# Changing a minibinder against a nuclear transport factor 2 family protein

The target was a nuclear transport factor 2 family protein.

Target sequence: MNSPGDVRPARSARLTAVGVDHVRLSYHYLDAGDVEGYGSLLDENIEVAQPGSVHGNGRAEVLRSHGSPDRTPVRHRIHKIVADGDSVVALGRLVRGPGTRVELDFVDHFTISPEGMLLSCRRYFHTDPR

Starting binder sequence: MTREEAREEMIAIFQEQYEATERRLRELGLGPEDPENPEERRKRLREFGKRMRDLLKMRFGEGYDEHKGIFAPYMN

Predicted starting complex, target first:
Amino acid sequence: MNSPGDVRPARSARLTAVGVDHVRLSYHYLDAGDVEGYGSLLDENIEVAQPGSVHGNGRAEVLRSHGSPDRTPVRHRIHKIVADGDSVVALGRLVRGPGTRVELDFVDHFTISPEGMLLSCRRYFHTDPR
Amino acid sequence: MTREEAREEMIAIFQEQYEATERRLRELGLGPEDPENPEERRKRLREFGKRMRDLLKMRFGEGYDEHKGIFAPYMN
Repeated sequence: MNSPGDVRPARSARLTAVGVDHVRLSYHYLDAGDVEGYGSLLDENIEVAQPGSVHGNGRAEVLRSHGSPDRTPVRHRIHKIVADGDSVVALGRLVRGPGTRVELDFVDHFTISPEGMLLSCRRYFHTDPR
Repeated sequence: MTREEAREEMIAIFQEQYEATERRLRELGLGPEDPENPEERRKRLREFGKRMRDLLKMRFGEGYDEHKGIFAPYMN
């Protein structure tokens, strides 16, 4: 039931909700190979970092590195998203596609721009301690 | 949250995101009044519309009429 004249969340809370939606949508686009959709979520100055690679700076560079062919499709299985302010953290697992048994747990930490776009993403993988 | 409250929240999100999109387009010289590159403006608005349609489907399922009603001005 709506209370008269007092129904909308504060702007910052709404921005957090947009950020979470865009993070979920980013995985959907990545899994579908929808480069145009994925690119539409990226702030022009996005920074992406993950282990074993030079981080990408800017939308164009990130899209170029994402477009490299991978013969086995990679899919994201997200089991939890937590968010506070302009930070969104997704906990998930990579699955390399049908017939593969390789699964890799990850955590992504995103920051969200004032316009609700993905401004940064740092991916952490669970690694077997040696 | 009621169905009506969820719809109103979604309208507010779409409106805020549309306004942010237009602001960014103006910064790039692609505002609605005599854009420097009308084709690029159309492309960016189509991308925005696609994103909003996909968000609606994610939130409310495929049965929501994304091309009619109150969301149509924000989707290409």

All structures and outcomes here were computed, and none was checked by experiment.

## 1. E47->Q

In the starting design, the first template, E47 on binder helix 2 lay near the similarly charged target E36. With E47->Q, the modelled interface improved. Q47 rested against target E36, the binder shifted, and its E9 gained a salt bridge to target R14. Relief of repulsion may have helped in this setting, as may the shift. This mutant became the template.

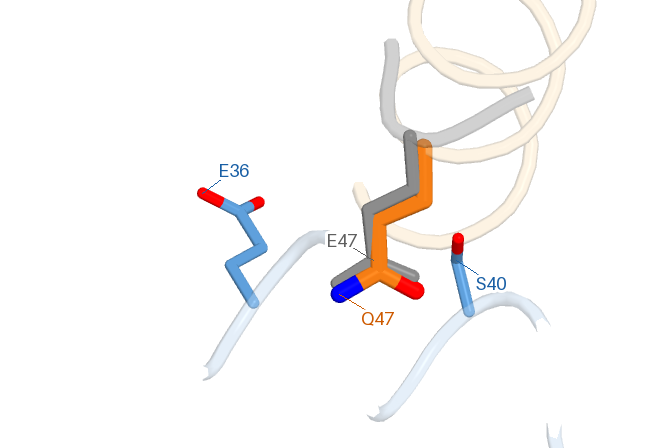
Binder E47->Q beside target E36 and S40, with the old side chain gray, the new one orange and target residues blue. Throughout, dashed lines are the polar contacts of just the one model drawn; the discussion ignores those that don't recur across predictions.

## 2. R51->L and M58->Q

Binder R51 lay against target H22, S40, L41 and M117, hydrogen bonding to H22 and the S40 backbone. Further along helix 2, M58 touched target D21, R24 and L25. The modelled interface deteriorated sharply when both were replaced, and the binder could not be placed reliably. Leucine's inability to make arginine's hydrogen bonds was one plausible cause.

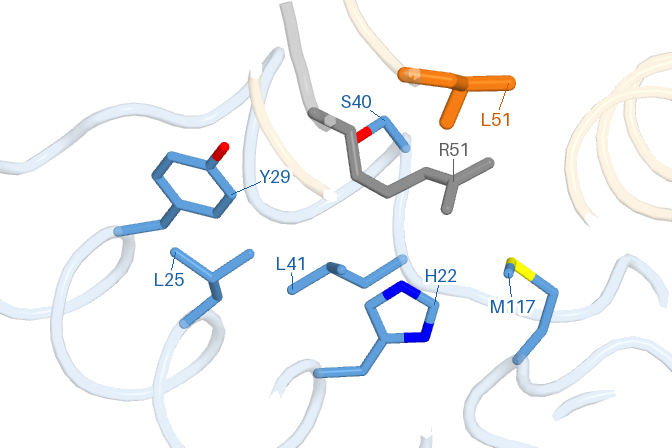
R51->L, overlaid on the template's pose, near target H22, S40, L41 and M117.

## 3. Q17->A, L28->N and Q47->R

On binder helix 1, Q17 touched target V18 and hydrogen bonded to the target's E115 backbone, while L28 grazed target E44. Binder Q47 met target E36. Together, the changes made the modelled interface deteriorate greatly. R47 formed a salt bridge with target E36, but A17 and N28 held no lasting contacts, and binder I13 and E16 lost target R14. The loosening of helix 1 may have outweighed the new charge pair.

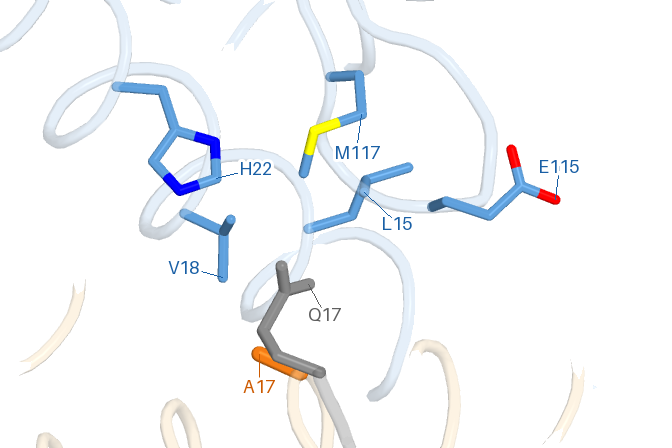
Q17->A with target V18, H22 and E115.

## 4. R51->K and D54->A

Binder R51 occupied its site between target H22 and S40, while D54, a turn away, touched target L25 and hydrogen bonded to target Y29. The modelled interface deteriorated severely, leaving no trustworthy placement. Lysine kept the charge without arginine's branched hydrogen-bonding group, and alanine could not bond to the tyrosine; either loss might have been responsible.

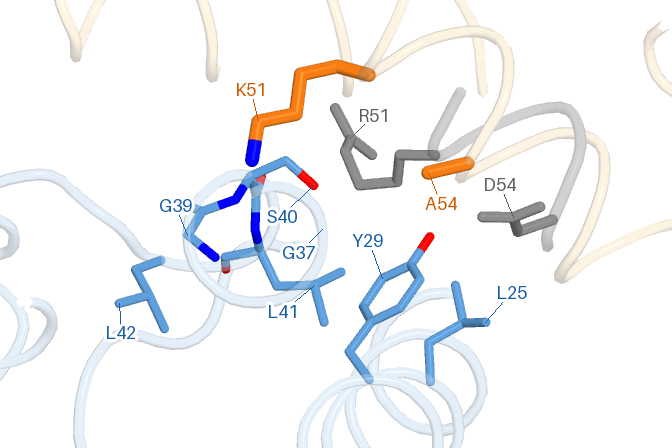
R51->K and D54->A, overlaid on the template's pose, near target L25, Y29, S40 and L41.

## 5. Q17->K, R51->P and R59->D

In the template, binder Q17 reached target V18 and E115, binder R51 bonded to target H22 and S40, and binder R59 paired with target D21. A large deterioration of the modelled interface followed. In a shifted pose, K17 paired with target D21 and D59 with target R24, but P51 only brushed the surface, and binder I13 and E16 lost contacts. Proline probably both emptied the arginine's site and strained helix 2.

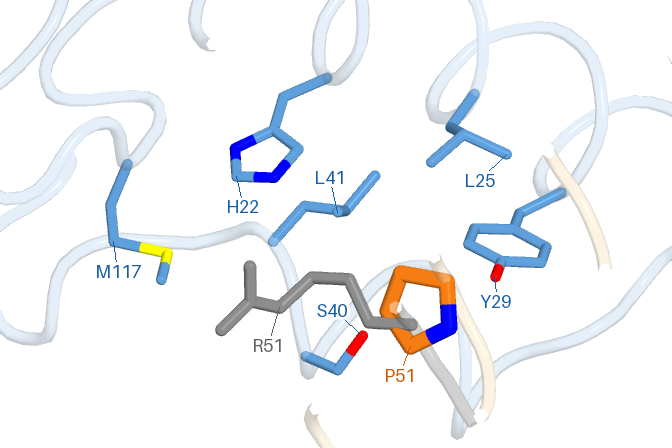
R51->P with target H22, L25, Y29 and S40.

## 6. E16->A, M52->N and L55->N

Binder E16 had a salt bridge to target R14, binder M52 skimmed target H22, and binder L55 leaned on target D21. This mutant's modelled interface deteriorated markedly. A16 still touched target R14 and N55 hydrogen bonded to target D21, but binder E9, I13 and Q17 all lost interactions. The added hydrogen bond apparently could not offset the losses along helix 1.

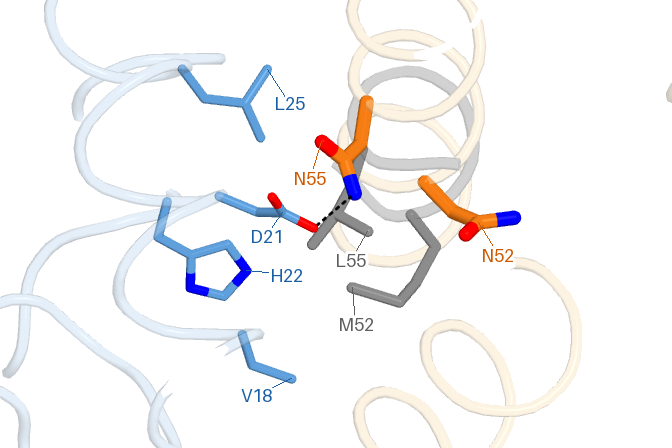
L55->N and M52->N near target V18, D21, H22 and L25.

## 7. R24->K and E62->D

Binder R24, on helix 1, formed a salt bridge with target E44; binder E62, on helix 3, had no regular partner on the target. Here the modelled interface improved, and both changes entered the template. K24 merely grazed target D43, and D62 stayed out of contact, so the contacts did not explain the gain.

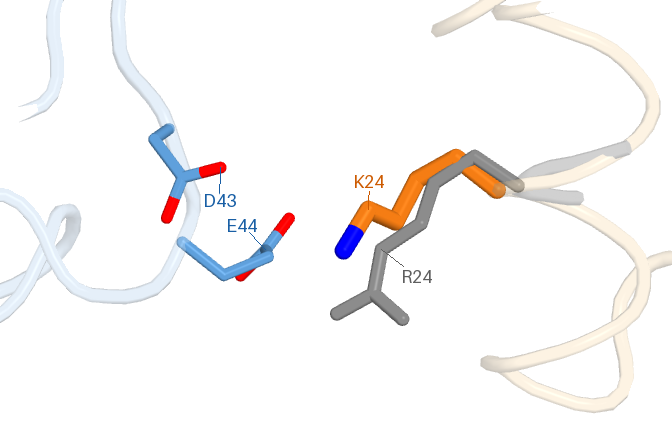
R24->K beside target D43 and E44.

## 8. Q47->E

Binder Q47 now touched target E36 and hydrogen bonded to target R59. Restoring glutamate made the modelled interface deteriorate steeply. E47 touched target E36 and S40 and formed a salt bridge with target R59. Elsewhere, binder I13 lost target V18, and binder Q17 and R51 lost their hydrogen bonds to target E115 and H22. In this template, the local gain seemingly came at the expense of the wider fit.

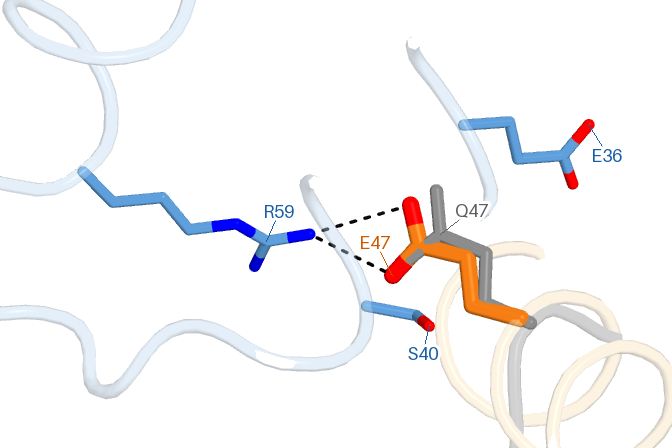
Q47->E among target E36, S40 and R59.

## 9. D54->E

Binder D54 sat against target L25 and Y29, hydrogen bonding to the tyrosine. With a side chain one carbon longer, the modelled interface deteriorated greatly. E54 touched the same residues without the hydrogen bond, while binder R51 lost its packing against target S40 and M117. Since the charge was unchanged, aspartate's shorter reach was probably what suited this site.

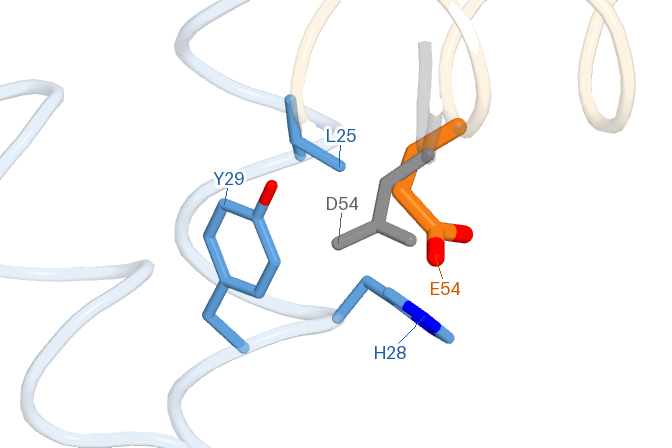
D54->E beside target L25, H28 and Y29.

## 10. E22->L and Q47->E

Binder E22, on helix 1, made no consistent target contact, whereas binder Q47 met target E36 and R59. The modelled interface deteriorated substantially. L22 found no partner, and E47 lay against target S40 and the negatively charged E36. Repulsion may have contributed in this mutant; the leucine's effect could not be separated.

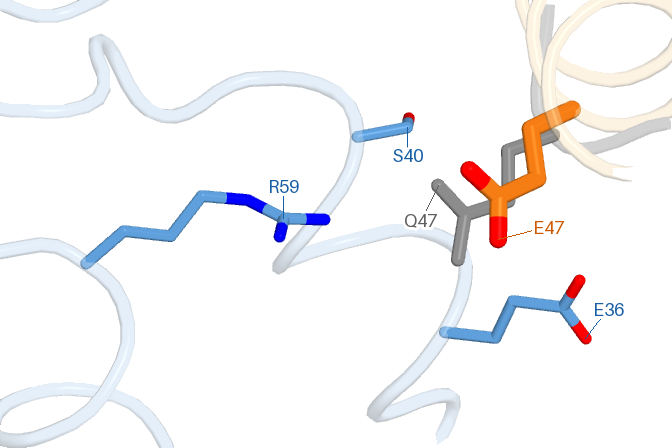
Q47->E with target E36, S40 and R59.

## 11. E16->L and M58->R

Binder E16 paired with target R14, and binder M58 lay across target D21, R24 and L25. Changing both brought a sharp deterioration in the modelled interface. L16 touched target R14 and L15 but could form no salt bridge, and R58 only skimmed target R24, L25 and H28. Both the missing charge pair and a positive side chain beside target R24 were plausible causes.

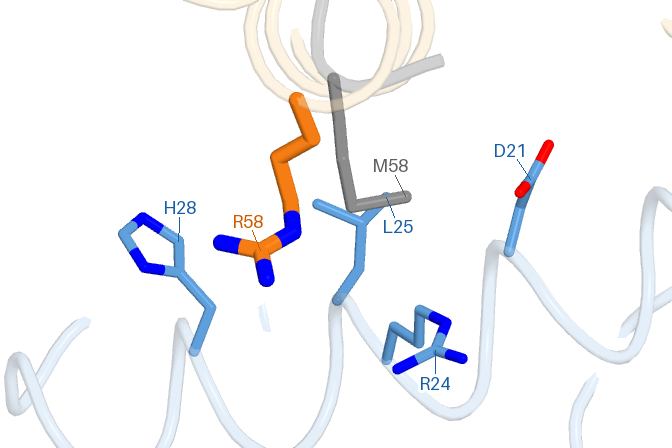
M58->R near target D21, R24, L25 and H28.

## 12. K24->R and R46->N

Binder K24 lightly touched target D43, while binder R46, on helix 2, formed a salt bridge with target E36. The modelled interface deteriorated by a wide margin. Binder R24 regained target E44, but N46 lost contact, and binder R44 and E9 lost their salt bridges to target E44 and R14. The restored pairing may simply have displaced another, leaving the other losses uncompensated.

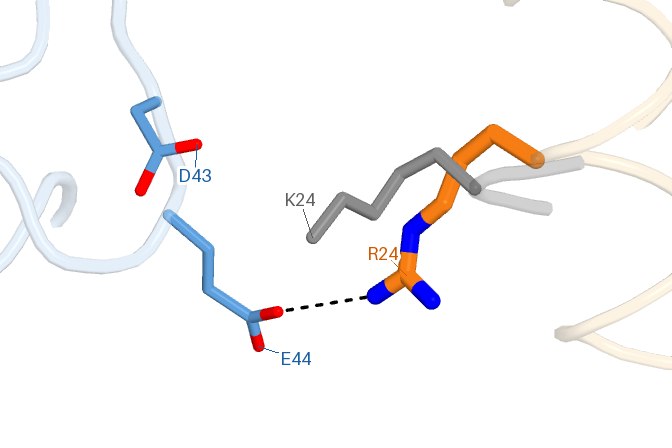
K24->R beside target D43 and E44.

## 13. Q47->E, G63->A and H67->F

Binder Q47 contacted target E36 and R59; G63 and H67, on binder helix 3, had no stable target contacts. With these changes the modelled interface improved, and the mutant became the template. E47 touched target S40 and paired with target R59, and binder K50 gained contact with target E36. A63 and F67 remained off the interface. Because Q47->E alone had been harmful, one or both helix 3 changes presumably mattered, perhaps by steadying the fold, as alanine favors helices more than glycine does.

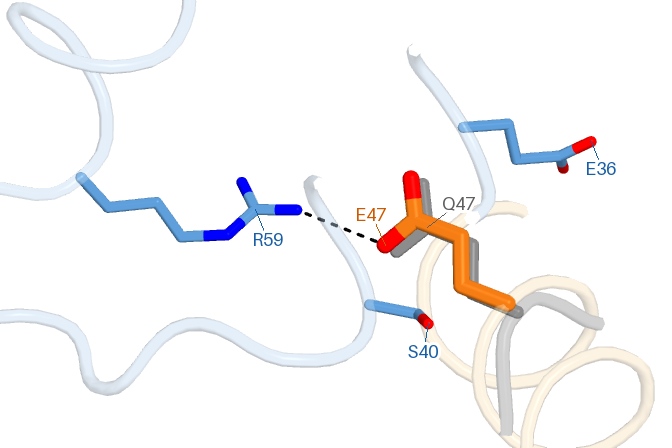
Q47->E next to target E36, S40 and R59.

## 14. M75->F

M75, near the end of binder helix 3, had no lasting contact with the target. The modelled interface was essentially unchanged by M75->F, and the template was kept. F75 did not engage the target either, which probably explained the small effect.

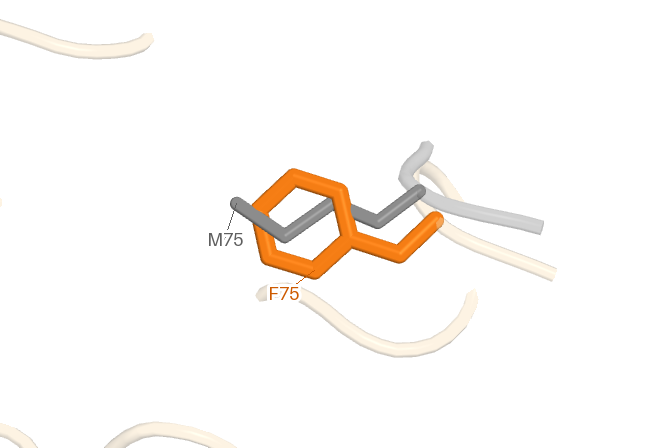
M75->F, with no target residue near enough to draw.

## 15. A12->E, R44->A and D54->R

Binder A12 touched target R14, binder R44 paired with target E44 while lying near target R59, and binder D54 met target L25 and Y29. The modelled interface deteriorated heavily. E12 touched target R14 without a salt bridge, A44 lost contact, and R54 touched target Y29 without hydrogen bonding. As with D54->E, a longer side chain may have fitted poorly, although the other changes could have shared the blame.

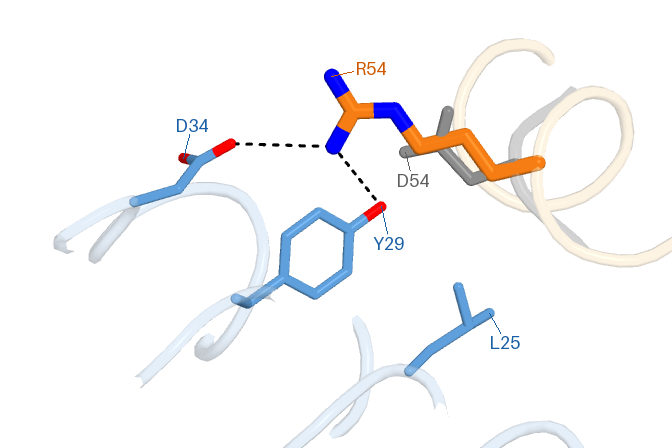
D54->R near target L25, Y29 and D34.

## 16. Y18->L and M75->F

Neither Y18 on binder helix 1 nor M75 on helix 3 consistently touched the target. Replacing them left the modelled interface about the same, so the template stood. L18 and F75 also stayed clear of the target, and the fold presumably tolerated these hydrophobic replacements.

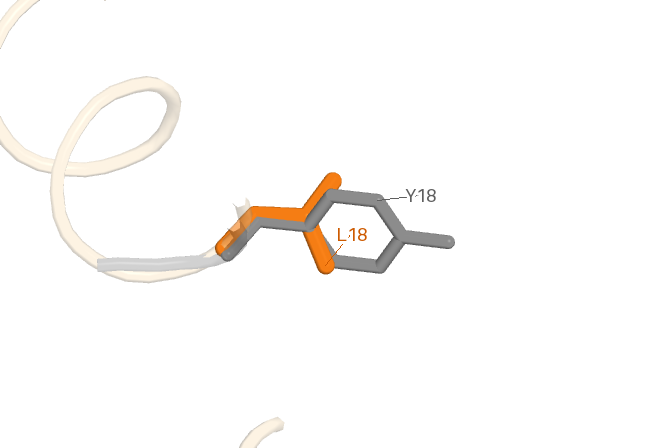
Y18->L, with no target residue close enough to show.

## The resulting design and what the target wants

The best design was mutant 13: MTREEAREEMIAIFQEQYEATERKLRELGLGPEDPENPEERRKRLREFGKRMRDLLKMRFGDAYDEFKGIFAPYMN

It carried R24->K, E62->D, G63->A and H67->F, with position 47 back at its original glutamate. Its modelled interface was confidently predicted and had improved greatly over the start, although none of these changes lay in the main contact surface.

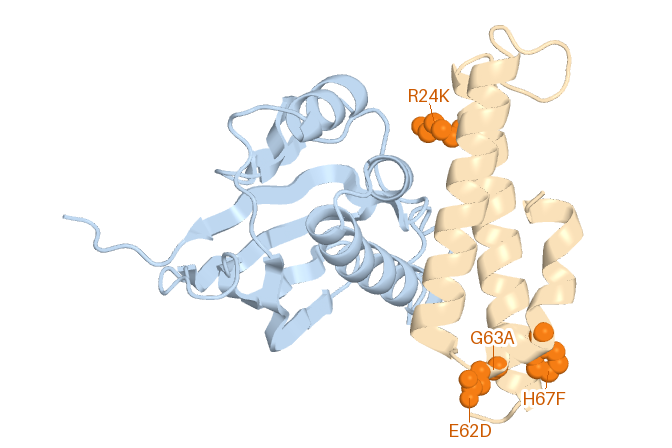
The final complex, with the target pale blue, the binder pale orange and side chains differing from the start as orange spheres.

On binder helix 1, the predictions favored acidic E9 and E16 around target R14, nonpolar A12 and I13 against the target's R14 and V18 patch, and Q17 bonding to the target's E115 backbone. On helix 2, they favored arginine at 51 for target H22 and S40, a short aspartate at 54 for target Y29, and nonpolar L55 and M58 over the target's D21 to L25 stretch. Binder R44, R46, K50 and R59 supplied positive partners for target E44, E36, D34 and D21, respectively. Whether glutamine or glutamate was preferred at 47 depended on the rest of the binder.

The predictions disfavored lengthening binder D54, along with mutants that replaced binder E16, Q17, R51 or M58, although those positions were only changed alongside others. They also argued against adding a salt bridge at the cost of established contacts elsewhere.